Antibody recognition of an XRE-family helix-turn-helix domain

The target was the XRE-family helix-turn-helix domain of a DNA-binding transcriptional regulator from Coprobacillaceae. The binder, an antibody Fv, met it at a site formed by helical segments and adjoining loops. All structures and outcomes here were computed, and none was measured in an experiment.

Target sequence: MYNNFNLRIGQYLKNARKKNGLTQEELGKMIGKSKAWYVDIERGKNNLYFSDAKSLCEALNIDINELAKYAGGNDFHPKK

Starting design: VH: QVQLQQSDAELVKPGASVKISCKASGYDFTDINLHWVKQKPEQGLEWIGYIDAASGSTKYNEKFKGKATLTADKSSSTAYMQLNSLTSEDSAVYFCKMRIHRYWGQGTTLTVSS VL: DIVMTQSQKFMSTSLGNRVSVTCKASQNVGLQLAWFQQKPGQSPKTLIYSASVRASGVPDRFTGSGSGTDFTLTINNVQSEDLAEYFCQQIRSNPQTFGGGTKLEIK

In silico complex, binder last:
């Protein structure tokens, strides 16, 4: 399901993934997930379980608290 | 896919400064965190630091603070590392890379000759 | 700083054999461990990241294992093109740090 929170999570993860030089498939593999699963997270399609959020933040070397702040922010305007 | 092209080898005198470049292509430069690594001949590798090309924000290995200065030029999609007050200990091959990306820049050999 | 130790600086083997390169971290790095291959005269290339995930284009004969502090790169069915130096790197904490390398010779 698409919502603003999930869309912002997806955008934050996408930016972090690119900064690390990773494809969507590579990042999925790093945390034991398929490319398709990760693509859906980046698109804001599916909710992200906390355990998976923790794994992604560790793999991307980002702070889960900053991800949460970004996801809850009001400035994001999702493109659908 | 990202390609990282580094500037040519440098031969410099002690006390001088040098600026090594790393041009990124095949990727939006403002999406890049660019890392720098030193490899001395027949020795190990040392992480120097990185720059966030979007913000210009940097992190340095404490050993390289004052020695290295990282900058980025968005208009040319090029990151730079300046090394100051060169000594023979700075003679090395220097690489740019992304944190996890498979390929590194081709390396820039710096020779500091007294 | 997290010290990465590769206890063997040199290893010698024959084509077709299996070799294992070990790497030990002075502190827990979880799975944030990469393996690099550097062939003579070339820049390094990532083989394994996240301790066990092969980078794109890396042959199946390269496998990584371990977590926390003890890591192993295993090369099965060693080929002549595997003549290289192999490094581990922790990317969990800044400063990122590297093992001292293991040079693989092929008879």

H: and L: mark the antibody's heavy and light chains, each numbered sequentially; unprefixed residues belong to the target. Initially, CDR-H1 and CDR-H2 engaged the lysines K18 and K19, CDR-H3 lay along N20, G21 and L22, and the light chain reached K29, M30 and E58. This design served as the first lead.

Variant 1. H:D52I replaced an aspartate salt-bridged to K19, and L:Y49R replaced a framework tyrosine resting on M30. The variant ranked far worse and was dropped. No reliable complex emerged, but removing an acid and adding a base plausibly suited this lysine-rich site poorly.

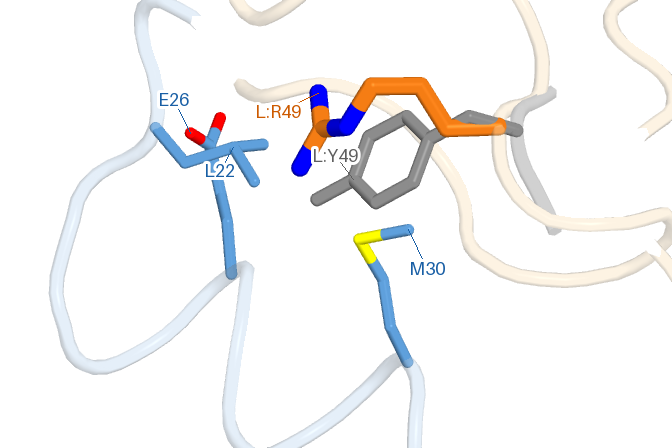
L:Y49R near L22, E26 and M30, overlaid on the earlier pose, with the old side chain gray, the new one orange and target residues blue. The close-ups each come from a single predicted structure, whose polar contacts are dashed; a bond that most other predictions lack is treated as absent in the text.

Variant 2. H:Y27Q and H:D31E changed two partners of K18, one hydrogen-bonded to its backbone and one salt-bridged to it, while L:Y49I changed the tyrosine on M30. Together they were expected to help greatly, and this became the current lead. Both K18 interactions survived, although a backbone bond to K19 disappeared. L:I49 touched E26 and M30, L:S56 gained hydrogen bonds to E26, and H:H101 gained one to G21. Flexible side chains may have accommodated K18 better.

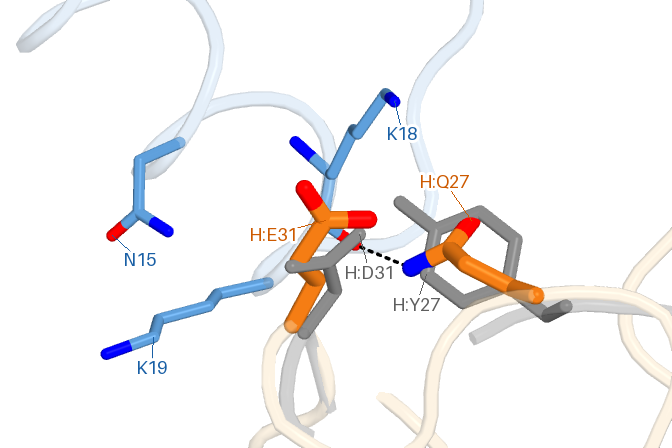
H:D31E and H:Y27Q beside N15, K18 and K19.

Variant 3. H:N33Q lengthened a side chain lying against K19; H:I100H replaced one touching N20 and L22. The pair came out ahead in the prediction and was carried forward. Both positions kept their partners, including the backbone bond from H:100 to N20, while H:M98 lost contact with N20 and H:H101 lost its bond to G21. These contacts did not explain the gain.

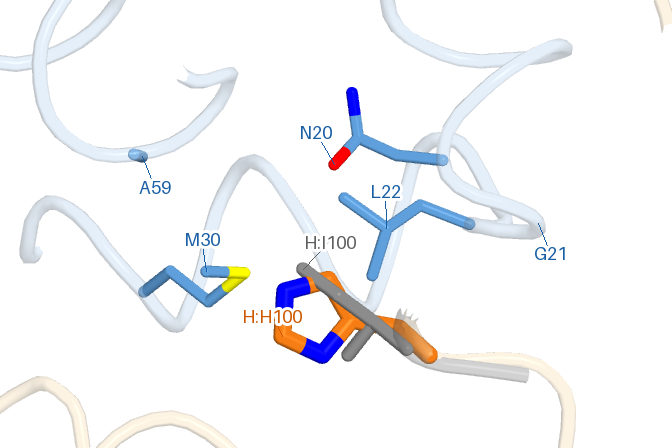
H:I100H beside N20, G21 and L22.

Variant 4. H:R99L removed an arginine that hydrogen-bonded to N20 and touched N61, H:H100I restored isoleucine beside L22, and H:H101N changed a residue grazing N20 and G21. This was expected to be a much weaker binder than the current lead. Its placement was uncertain, but leucine's inability to make side-chain hydrogen bonds may have contributed.

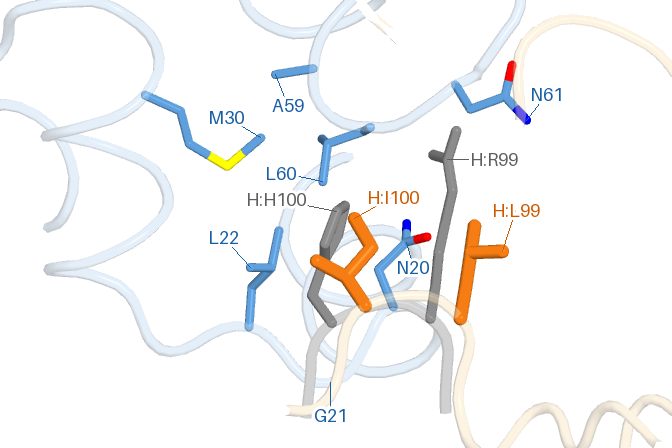
H:H100I and H:R99L near N20, L22 and N61.

Variant 5. H:I32S altered a marginal neighbor of K19, and H:D52G removed that lysine's salt-bridge partner. The design fell far behind in the prediction, with no dependable pose. As in variant 1, the missing acid was a likely cause, though never tested alone.

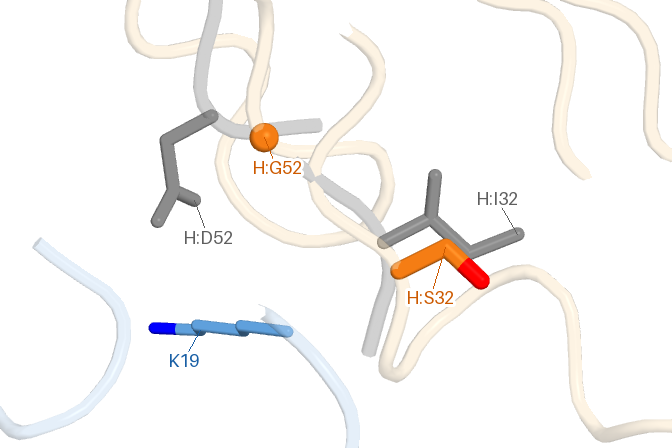
H:D52G and H:I32S around K19.

Variant 6. H:D28W changed a residue without a stable target contact, and L:I49N replaced the isoleucine against E26 and M30. The result ranked far worse. Neither new residue held a contact, suggesting that a small amide substituted poorly for hydrophobic packing on methionine.

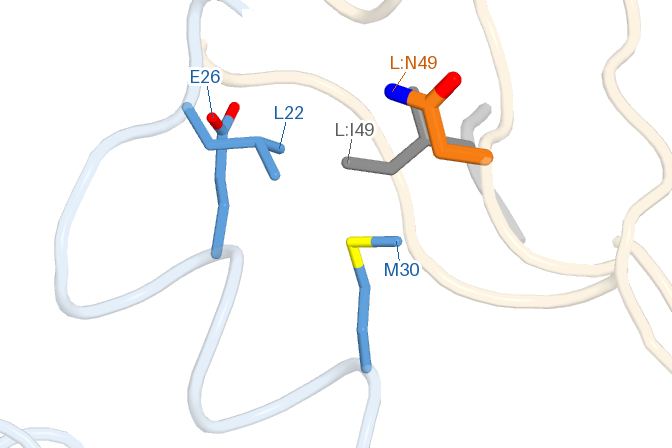
L:I49N near L22, E26 and M30.

Variant 7. H:A54G deleted a methyl group that brushed K19, while H:H100I exchanged the histidine on N20 and L22. These swaps were expected to hurt. Isoleucine kept the same partners and H:H101 regained its G21 bond, but H:G54 made no lasting contact. A looser CDR-H2 or a preference for histidine, consistent with variant 3, could have been responsible.

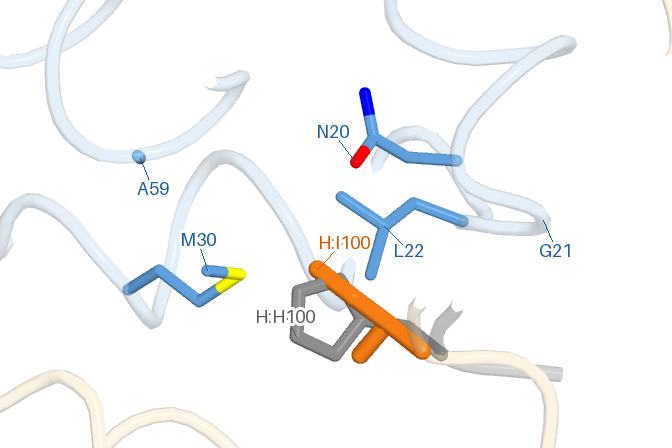
H:H100I beside N20, G21 and L22.

Variant 8. H:R99K changed the partner of N20 and N61, and L:S50D changed a serine against M30. The variant ranked worse. Lysine still touched N20 but lost the hydrogen bond and the N61 contact, while L:D50 stayed on M30. H:H101 gained a backbone bond to G21, and L:I49 reached L22. Positive charge alone may not have replaced arginine's branched hydrogen-bonding group, and an acid beside methionine may also have been costly.

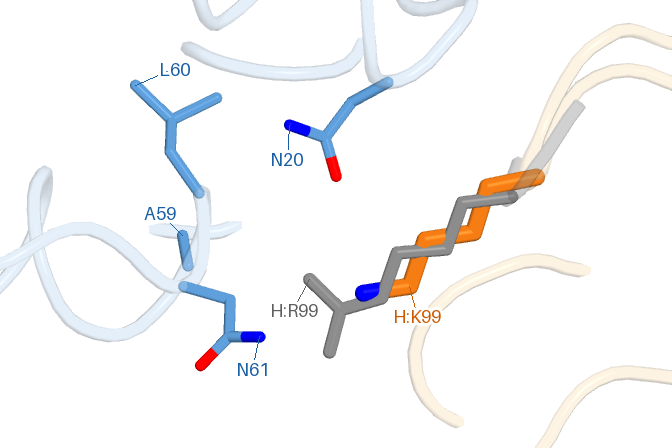
H:R99K with N20, A59, L60 and N61.

Variant 9. H:T30S trimmed a residue skimming N15 and K19, H:E31G removed the acid paired with K18, and H:M98Q replaced a methionine on K19 and G21. A much weaker binder was expected. H:Q98 kept G21 and bonded to the K18 backbone, but H:S30 lost touch and H:G31 only grazed the lysines. The lost salt bridge probably contributed.

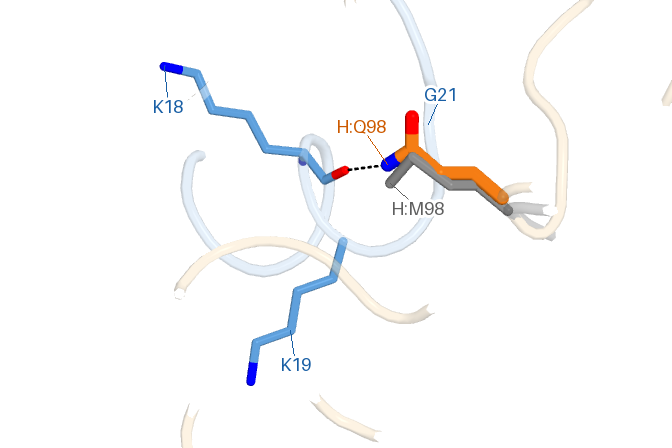
H:M98Q beside K18, K19 and G21.

Variant 10. L:Q32Y enlarged a residue in faint contact with E58, and L:S50I enlarged the serine on M30. This design came out behind in the prediction. Tyrosine settled against E58, isoleucine retained M30, and L:I49 added L22, so the contacts offered no clear explanation.

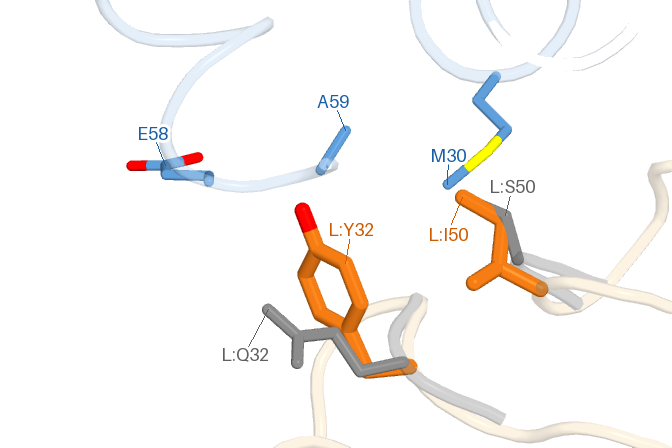
L:Q32Y and L:S50I near M30, E58 and A59.

Variant 11. H:R99G removed the side chain on N20 and N61, while H:H100R replaced the histidine on N20 and L22. The combination ranked far worse. H:R100 bonded to N20 and the L60 backbone and touched N61, and H:R102 paired with E26. However, H:G99 made only glancing contacts, H:Q27 lost its K18 bond, and H:M98 left K19. Moving the arginine apparently rearranged the interface at the lysines' expense.

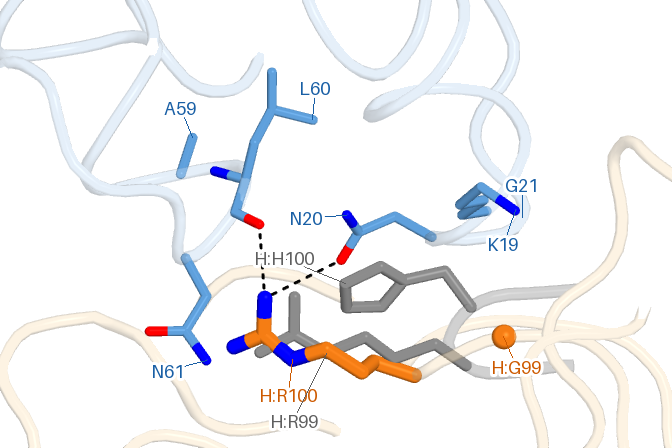
H:H100R and H:R99G near N20, L60 and N61, with the old binder overlaid on the new pose.

Variant 12. H:Q27Y and H:E31D returned two partners of K18 to their starting identities. The reversal was expected to hurt greatly. The K18 hydrogen bond and salt bridge persisted, and the backbone bond to K19 returned, leaving the loss unexplained by contacts. The comparison nevertheless supported the glutamine and glutamate as a pair, apart from the light-chain swap that had accompanied them.

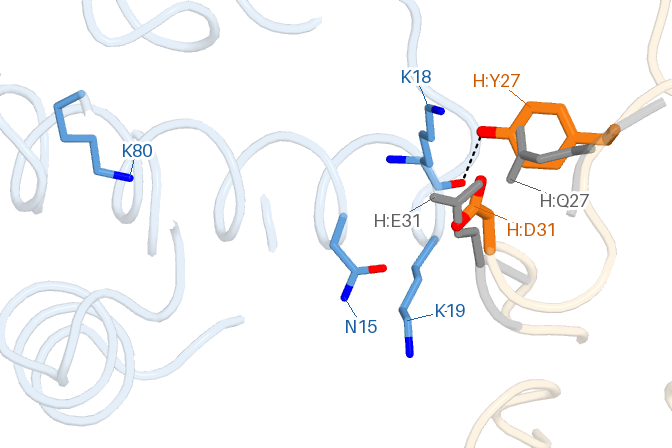
H:E31D and H:Q27Y with N15, K18, K19 and K80.

Variant 13. H:I32Y enlarged a slight contact with K19, H:R99N shortened the partner of N20 and N61, and L:I49V trimmed the residue on E26 and M30. The variant came out far behind in the prediction. It could not be placed confidently; reduced reach at the two shortened positions was one possible cause.

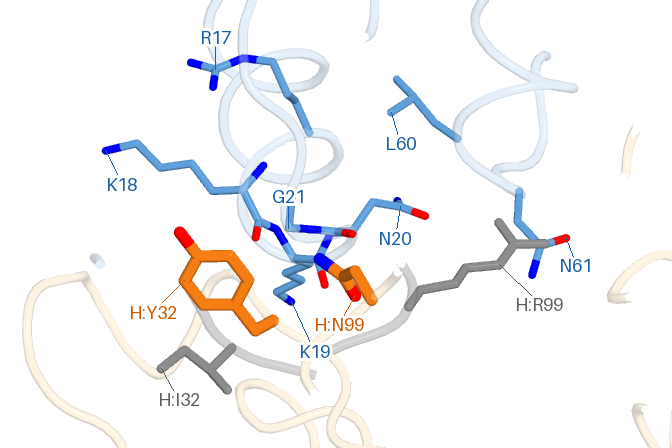
H:R99N and H:I32Y near K19, N20 and N61, overlaid on the earlier pose.

Variant 14. H:H100N replaced the ring on N20 and L22, L:Q32E changed a loose neighbor of E58, and L:I49N replaced the isoleucine on E26 and M30. It ranked far worse than the current lead. The first two positions kept their contacts, but L:N49 retained only M30. Poorer packing, as in variant 6, or repulsion from E58 may have mattered.

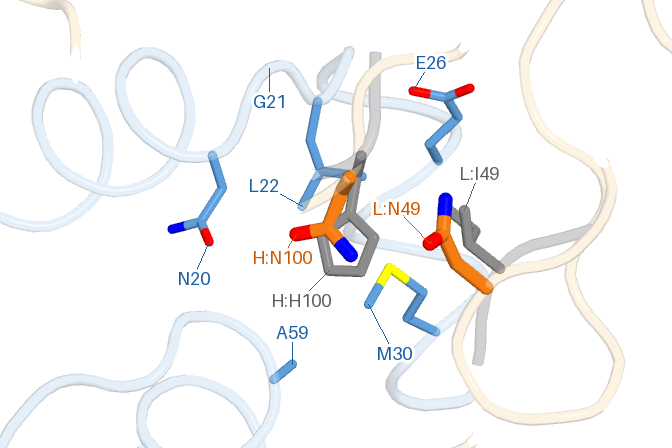
H:H100N and L:I49N near N20, L22, E26 and M30.

Variant 15. H:Q27E changed the amide bonded to the K18 backbone, and H:D28W replaced an aspartate with no regular target partner. The prediction put this variant far behind. Tryptophan lay against K18, but H:E27 disengaged and L:I49 lost E26. Unlike glutamine or tyrosine, charged glutamate cannot donate a hydrogen bond to a backbone carbonyl, which likely accounted for part of the loss.

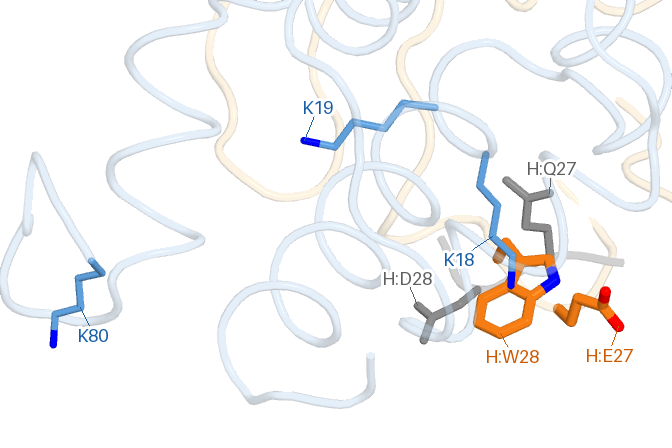
H:D28W and H:Q27E near K18, K19 and K80.

Variant 16. H:A54P replaced the alanine brushing K19, and L:S93I changed a serine without a persistent target contact. This was expected to be a stronger binder, and both swaps were kept. Proline packed against K19 and the H:T30 backbone bonded to N15, while L:I93 remained unengaged. Proline's added surface and rigidity seemed the likelier cause, although the swaps were not separated.

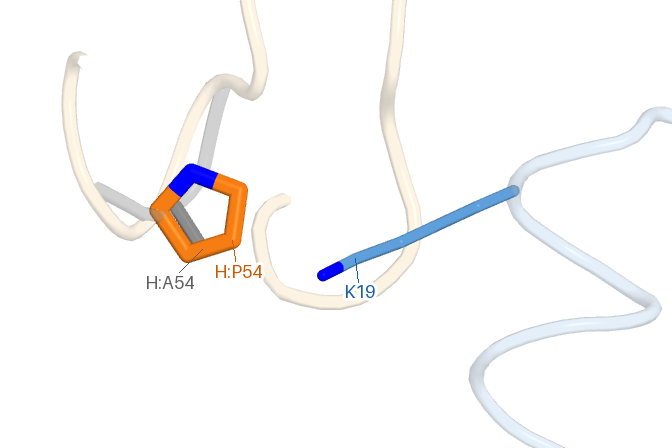
H:A54P beside K19.

Variant 16 was the best design overall and ranked far better than the start, with a confidently predicted interface. It carried H:Y27Q, H:D31E, H:N33Q, H:A54P, H:I100H, L:Y49I and L:S93I.

Final design: VH: QVQLQQSDAELVKPGASVKISCKASGQDFTEIQLHWVKQKPEQGLEWIGYIDAPSGSTKYNEKFKGKATLTADKSSSTAYMQLNSLTSEDSAVYFCKMRHHRYWGQGTTLTVSS VL: DIVMTQSQKFMSTSLGNRVSVTCKASQNVGLQLAWFQQKPGQSPKTLIISASVRASGVPDRFTGSGSGTDFTLTINNVQSEDLAEYFCQQIRINPQTFGGGTKLEIK

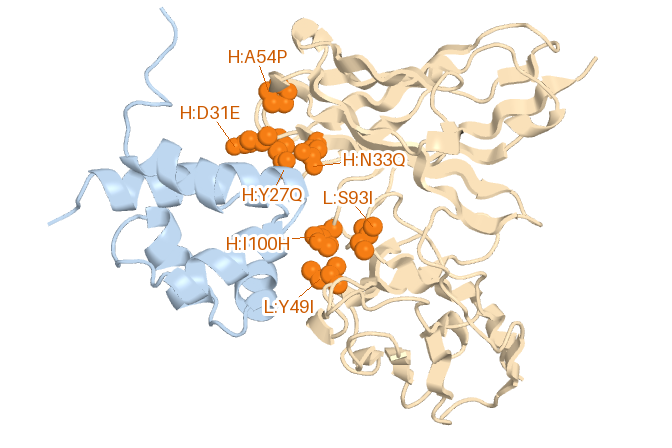
The final complex, with the target pale blue, the binder pale orange and side chains differing from the start as orange spheres.

Because every variant combined swaps, preferences at single positions remained inferences. Around K18 and K19, the predictions favored acids at H:E31 and H:D52, a neutral hydrogen-bond donor at H:Q27, and packing from H:Q33, H:P54 and H:M98. Along N20 to L22, they favored the long, hydrogen-bonding H:R99 followed by the ring of H:H100. Against M30, they favored hydrophobic L:I49 beside small L:S50. They disfavored designs that removed either acid, replaced or moved the arginine, put glutamate at H:27, or placed asparagine or arginine at L:49. Extra contacts alone did not ensure a better predicted binder.